# Substitutions in a minibinder against a Lachnospiraceae mRNA interferase

The target is an mRNA interferase from an unclassified Lachnospiraceae bacterium, possibly a single domain of it. All structures and binding effects described here are model predictions, and experiments might show otherwise.

Target sequence: MIETGGIYHISQNELPTGHEIWSNRPGIVISSNESLQTEGTVKIVYVSSKDRNRPNSVRISDKSFFHKNRGKKYREHIALCSQIHTVDKCRLESFYGKVSGKELKEIESAVKQTLF

Starting 80-residue minibinder: MKIVKLLAFIYDEKKDESDNYTLTIKVEGENVELLKVEPLKEDEEFDEEKPLDVSRERIMEVLKSNGLNVVNFQVVEIQQ

Backbone model:
């Protein structure tokens, strides 16, 4: 079951012919649980393993990842909150983890700062 | 009788956060008993998920009855 703050593997688009950027990355669900009940699409922010020194990036603790889905011990988990994506629910695959309540509030704040 | 180690992702409702644990369970046919709950050690590694005859649903039921909010788990070690 998809939930707000859940971290999932985001699969490639079924039709990658130059129209969209392919992404095989972890994505954090930022849609409300109410939206998730009624809509066929989901709002996400991607997780990167690299600190790109971007504004509105949020560091995600290794604890928030299920062990088998963590990276190597010394890699970063950075939520790229300046880039909000809408994806079909079918692109959300394997469960990778869940952000803490504190991390979700930081993501919410960062997302709001990228708008307007 | 089997002694089984699980890698488990457990949600703490009071902190609104999750973390990883190793759980030790005893399995005898359909009988499942939770023996131990330990925080995952930083240097602990597991190869691949191991098959187990008892269902995931039965294991989840027992873990929930012990007060654990397990979001996901993987069988990582089985001993006779």
């Amino acid at each position: 079951m998809i939930e707000t703050g859940g971290i999932y593997h985001i699969s490639q688009n079924e039709l990658p012919t130059g129209h969209e950027i392919w992404s095989n990355r972890p994505g954090i669900v930022i849609s409300s649980n109410e939206s998730l009940q009624t809509e066929g699409t989901v709002k996400i922010v991607y997780v990167s393993s690299k600190d790109r020194n971007r504004p509105n990036s949020v560091r995600i603790s290794d604890k928030s990842f299920f062990h088998k889905n963590r990276g190597k011990k010394y890699r970063e988990h950075i939520a790229l909150c300046s880039q909000i994506h809408t994806v079909d629910k079918c692109r959300l695959e394997s469960f990778y983890g869940k952000v803490s309540g504190k991390e979700l509030k930081e993501i919410e704040s960062a997302v709001k700062q990228t708008l307007f | 009788m089997k002694i089984v180690k699980l890698l488990a992702f457990i949600y703490d409702e009071k902190k609104d956060e999750s973390d990883n644990y190793t759980l030790t369970i005893k399995v005898e046919g359909e009988n499942v008993e939770l023996l131990k709950v330990e925080p995952l050690k930083e240097d602990e590694e597991f190869d691949e998920e191991k098959p187990l005859d008892v269902s995931r649903e039965r294991i989840m039921e027992v873990l929930k009855s012990n007060g654990l909010n397990v979001v996901n788990f993987q069988v990582v070690e089985i001993q006779q």

The target's site combined a hydrophobic patch (Phe65, Phe66, Phe95) with His67, several basic residues (Lys63, Lys68, Arg70, Lys98) and a helix beginning at Gly101 and Lys102. The binder met it mainly with three strands and a loop. Each mutant was compared with its parent, the best design up to that point.

## Asn20→Trp + Asn72→Met

This pair underperformed the starting design in silico by a wide margin, and no reliable complex was predicted. Binder Asn20 had hydrogen-bonded to the backbone of target Phe65 and His67, while Asn72 touched Phe66 and Phe95. A bulky indole probably could not reproduce the small amide's bonds, though Met72 may also have contributed.

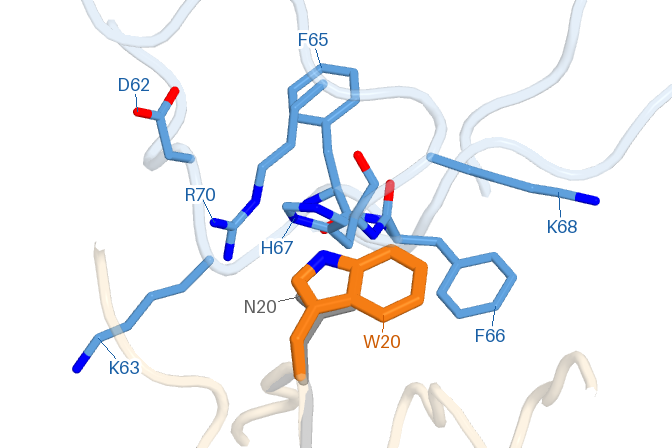
Asn20→Trp laid onto the parent's pose near target Phe65, Phe66 and His67, with the old side chain gray, the new one orange and target residues blue. The close-ups each come from a single predicted structure, whose polar contacts are dashed; the text goes by what most predictions agree on, which may be fewer bonds.

## Phe9→Ile + Asp43→Glu

The calculation strongly disfavored this mutant and could not place it with confidence. Binder Phe9 had rested against target Ser64, Phe65, Phe66, Phe95 and Gly97, whereas Asp43 had no steady contact. Shorter, β-branched isoleucine may have fitted that patch poorly.

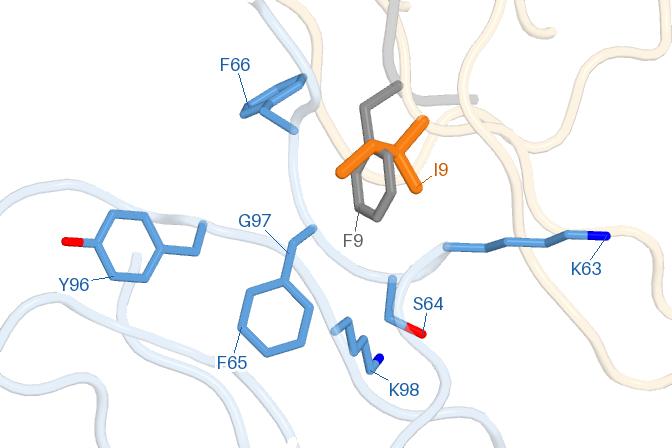
Phe9→Ile beside target Ser64, Phe65, Phe66 and Gly97.

## Leu7→Met + Asp16→Tyr + Asp19→Glu

Together these substitutions underperformed badly in silico, leaving the binding mode uncertain. Binder Leu7 had touched target Phe66 and His67, Asp16 had made a backbone hydrogen bond with Gly101, and Asp19 had formed salt bridges with Lys63 and Arg70. With all these sites altered, no single cause stood out.

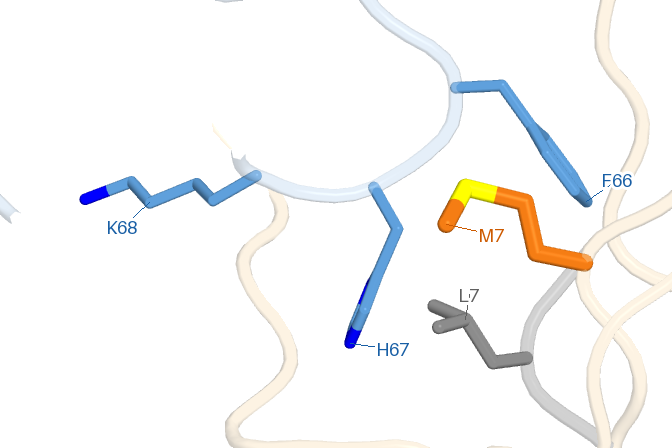
Leu7→Met near target Phe66, His67 and Lys68.

## Phe9→Met + Phe73→Tyr

This mutant outperformed the starting design in silico and became the parent. Binder Met9 reached the same target residues as Phe9, perhaps because its flexible, unbranched chain could mold to the patch. Tyr73, like Phe73, only grazed target Phe66. The two effects were not separated.

Elsewhere, binder Asp16 exchanged its backbone-to-backbone bond for hydrogen bonds to the backbone of target Gly101 and Lys102, and gained contact with Ser100. Binder Glu17 left Ser100, and Asp19 kept its salt bridges but no longer packed against Lys63.

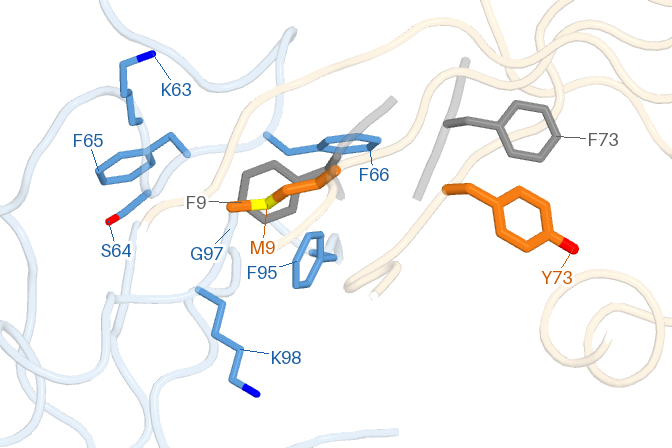
Phe9→Met and Phe73→Tyr with target Ser64, Phe65, Phe66, Phe95 and Gly97.

## Arg56→Asn + Val71→Ala

The pair was heavily disfavored by the calculation, which found no dependable pose. Binder Val71 had lain against target Phe95 and Lys98, and alanine would cover less of them. Arg56 had no steady target contact, though replacing it might have unsettled the binder's helix.

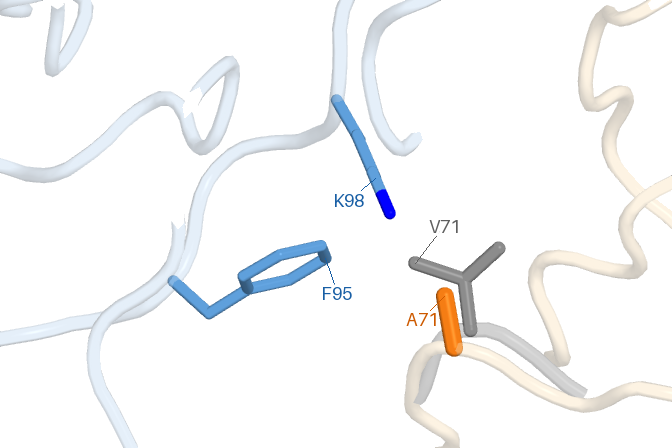
Val71→Ala beside target Phe95 and Lys98.

## Ser18→Trp + Asp19→Asn + Leu40→Tyr

In silico, this mutant fell far below the parent, with no trustworthy complex. Neutral asparagine could not maintain binder Asp19's salt bridges to target Lys63 and Arg70. Large rings also replaced Ser18, which had brushed Lys63, and Leu40, which had touched His67, so crowding was another possibility.

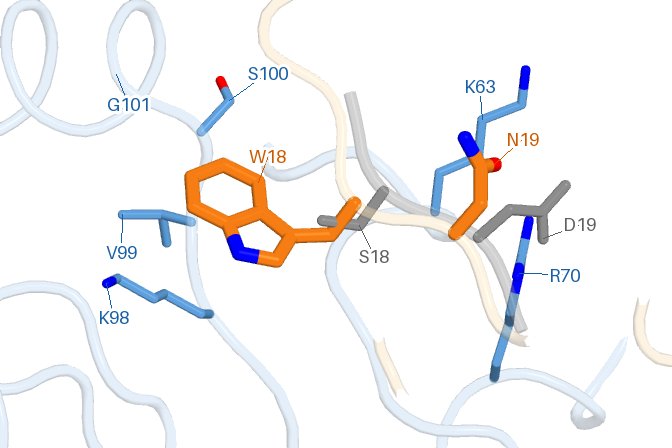
Ser18→Trp and Asp19→Asn near target Lys63, Arg70 and Ser100.

## Leu7→Glu + Glu17→Arg

These charge changes were sharply disfavored, and the calculation gave no clear pose. In the parent, binder Glu17 formed a salt bridge with target Lys63, which arginine would be expected to repel. Glu7 also brought a carboxylate to where leucine had covered target Phe66 and His67.

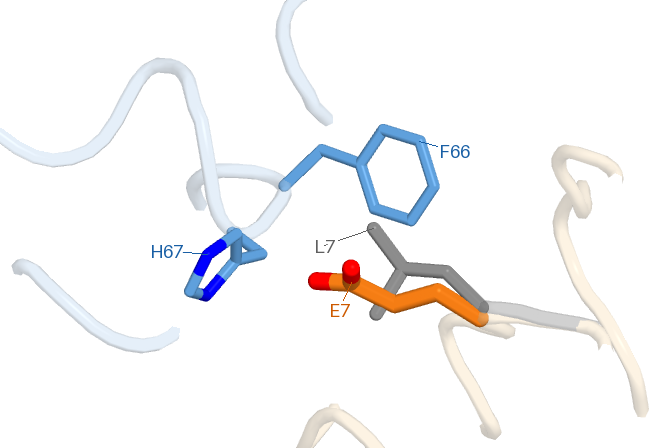
Leu7→Glu laid onto the parent's pose beside target Phe66 and His67.

## Asp16→Lys + Glu17→Arg

The mutant greatly underperformed in silico and could not be positioned reliably. Binder Asp16 had bonded to the backbone of target Gly101 and Lys102, and Glu17 had paired with Lys63. Exposed backbone NH groups at the start of a helix attract carboxylates, so positive side chains probably suited neither site.

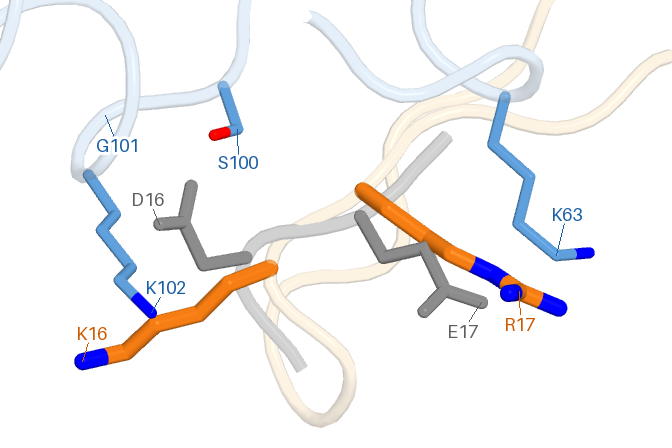
Asp16→Lys and Glu17→Arg laid onto the parent's pose near target Lys63, Ser100, Gly101 and Lys102.

## Leu7→Gln + Asp19→Glu

The calculation disfavored this pair by a large margin, with no settled pose. Binder Gln7 offered target Phe66 and His67 less nonpolar surface than leucine had. Glu19 kept its charge, but the extra methylene may have misaligned the salt bridges to target Lys63 and Arg70.

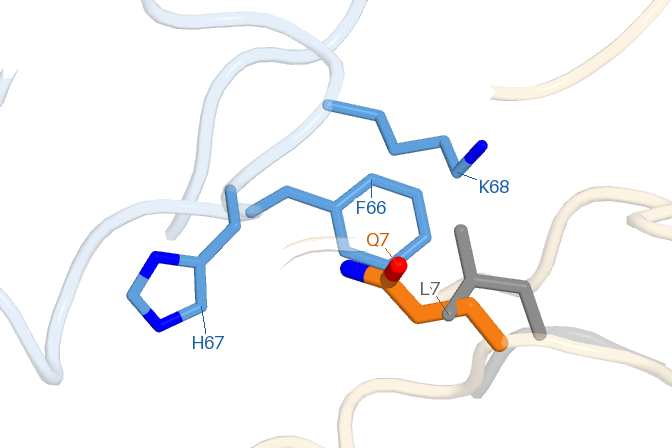
Leu7→Gln near target Phe66, His67 and Lys68.

## Asp16→Asn + Glu17→Asp + Tyr73→Arg

This combination underperformed severely in silico, and its placement was uncertain. Binder Asn16 removed the charge beside target Gly101 and Lys102, Asp17 shortened the reach toward Lys63, and Arg73 replaced a ring that had skimmed Phe66. Any of them could have been responsible.

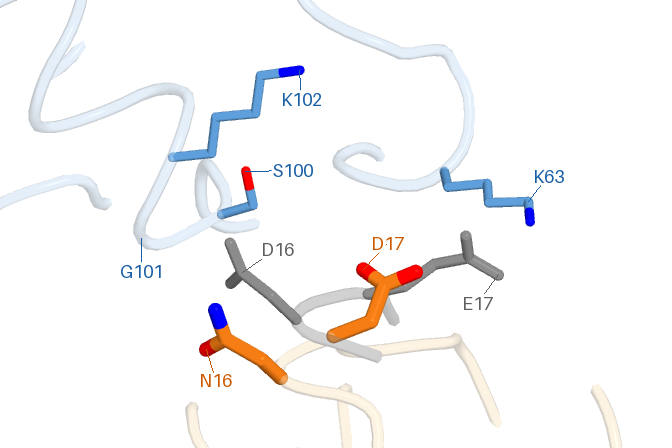
Asp16→Asn and Glu17→Asp near target Lys63, Ser100, Gly101 and Lys102.

## Leu7→Ile + Tyr11→Trp + Asn20→Leu

The calculation strongly disfavored this mutant, which bound in a shifted pose in the model. Binder Ile7 and Leu20 still touched target Phe66, but both lost His67, including the hydrogen bond Asn20 had made to its backbone. Trp11 met target Lys98, whereas Tyr11 had grazed Gly101, and binder Asp16 came away from Ser100 and Gly101. The new nonpolar contact apparently did not compensate for the lost polar anchors.

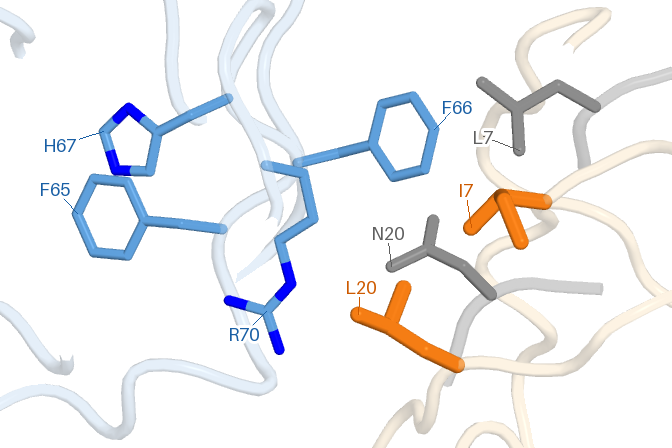
Asn20→Leu and Leu7→Ile with target Phe65, Phe66, His67 and Arg70.

## Asp16→Glu + Leu40→Glu

With these two glutamates, the binder greatly underperformed in silico and had no credible pose. The longer side chain at binder position 16 may have overshot the backbone of target Gly101 and Lys102. Glu40 also replaced a nonpolar contact with target His67.

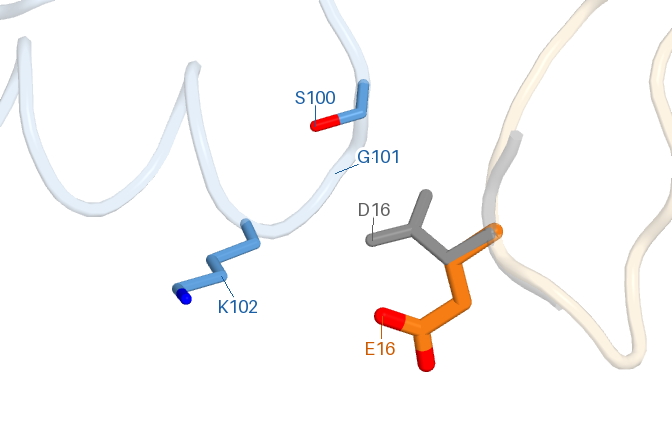
Asp16→Glu laid onto the parent's pose beside target Ser100, Gly101 and Lys102.

## Leu7→Ile + Leu40→Asn + Tyr73→Arg

This set was heavily disfavored by the calculation, and no reliable arrangement emerged. Binder Leu7 and Leu40 had both touched target His67, and Leu7 and, marginally, Tyr73 had touched Phe66. Changing all three plausibly disrupted the cover over those neighboring rings.

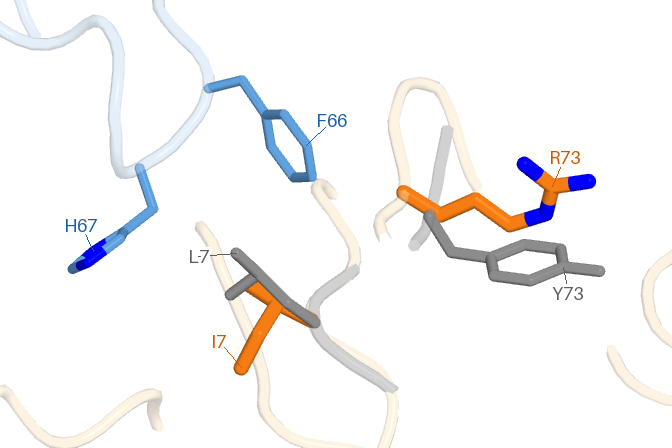
Tyr73→Arg and Leu7→Ile laid onto the parent's pose near target Phe66 and His67.

## Leu7→His + Arg58→Lys + Asn72→His

The calculation favored this mutant, which became the new parent. Binder His7 retained contact with target Phe66 and His67 and added a hydrogen bond to His67. His72 touched both Phe66 and Phe95, where the parent's Asn72 reached only Phe95. Lys58, like Arg58, made no steady contact. Flat, polar imidazoles may suit this aromatic surface, although neither histidine was tested alone.

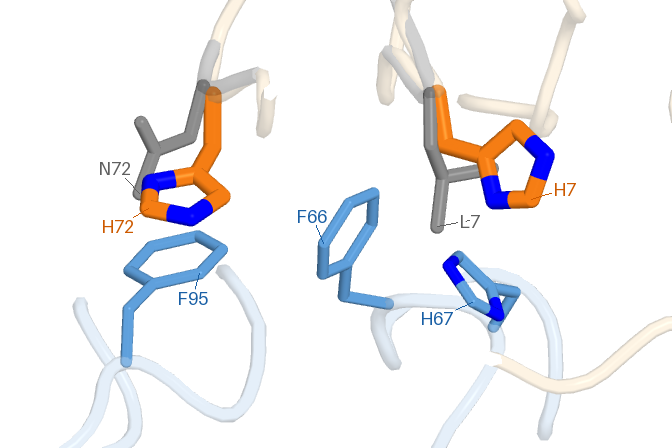
Leu7→His and Asn72→His with target Phe66, His67 and Phe95.

## Asp16→Asn + Asp19→Glu

Though chemically conservative, this pair underperformed drastically in silico and yielded no dependable complex. Binder Asp16 had bonded to the backbone of target Gly101 and Lys102, and Asp19 had bridged Lys63 and Arg70. Losing charge at the first site, adding length at the second, or both may have been too disruptive.

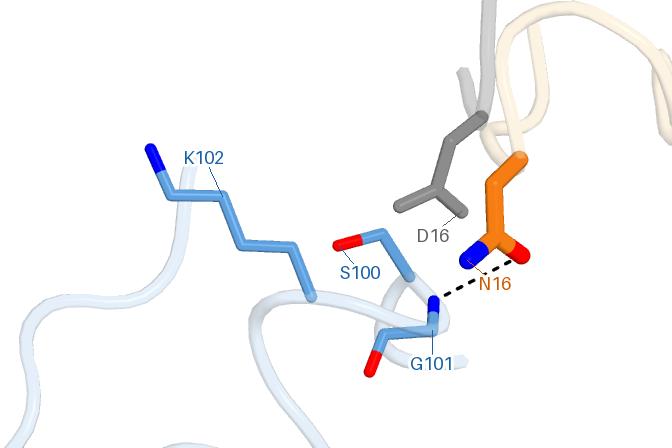
Asp16→Asn beside target Ser100, Gly101 and Lys102.

## Asp16→Val + Glu45→Asp + Gln74→Phe

The mutant was strongly disfavored, and the calculation left its pose unresolved. Valine's side chain could not make binder Asp16's hydrogen bonds to target Gly101 and Lys102. Binder Gln74 had touched target Phe66 and hydrogen-bonded to His67, a bond phenylalanine could not replace. Glu45 had no steady contact.

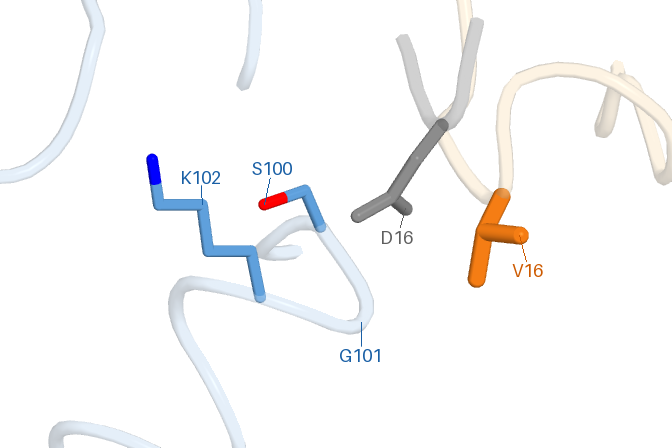
Asp16→Val beside target Ser100, Gly101 and Lys102.

## Glu44→Ser + Asp47→Leu + Asn66→Lys

This mutant outperformed the parent in silico and was kept. Binder Ser44 only brushed target His67, as Glu44 had, and binder positions 47 and 66 made no steady contact before or after. Binder Phe46 gained contact with target Lys68, while His7 lost its hydrogen bond to His67. The loop may have settled differently, but the contacts did not clearly explain the gain.

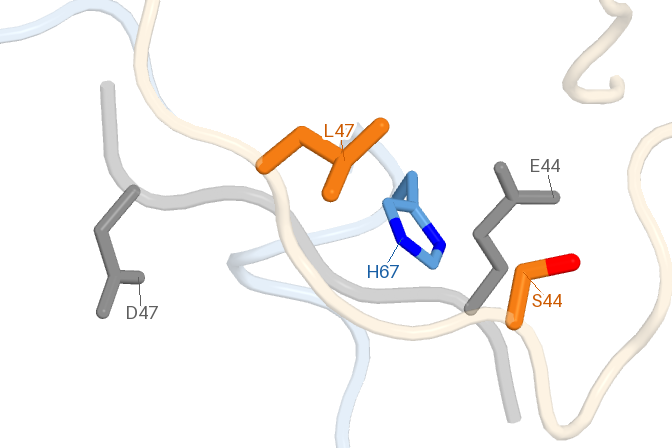
Glu44→Ser and Asp47→Leu with target His67.

## The resulting design

That last mutant was the best overall. It far outperformed the starting design in silico and had a confidently predicted interface, carrying Leu7→His + Phe9→Met + Glu44→Ser + Asp47→Leu + Arg58→Lys + Asn66→Lys + Asn72→His + Phe73→Tyr.

Final sequence: MKIVKLHAMIYDEKKDESDNYTLTIKVEGENVELLKVEPLKEDSEFLEEKPLDVSREKIMEVLKSKGLNVVHYQVVEIQQ

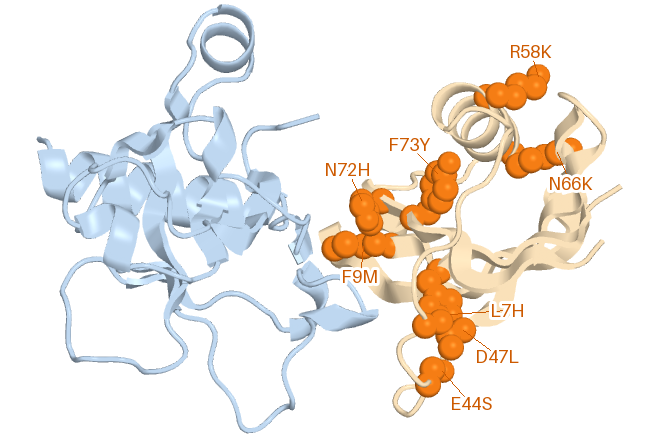
The whole final complex, with the target pale blue, the binder pale orange and side chains that differ from the start as orange spheres.

## What the predictions favor at this site

Every mutant combined substitutions, so the preferences at individual positions remain inferences. Over the target's hydrophobic patch, the predictions favored methionine at binder position 9, valine at 71 against Phe95 and Lys98, and histidine at 72 across Phe66 and Phe95. Around target Phe66, His67 and Lys68, they favored retaining binder Leu40, Phe46 and Gln74. Histidine was the only replacement at binder position 7 to appear in a favored mutant, though it was not among the final design's main contacts.

The polar anchors lay on the binder's second strand: Asp16 at the backbone of target Gly101 and Lys102, Glu17 beside Lys63, Asp19 between Lys63 and Arg70, and Asn20 at the backbone of His67. Every mutant that changed one of them was strongly disfavored, even with similar replacements. The predictions therefore favor preserving their length and charge, and avoiding positive residues at binder positions 16 and 17, nonpolar ones at 20, isoleucine at 9 and a smaller side chain at 71.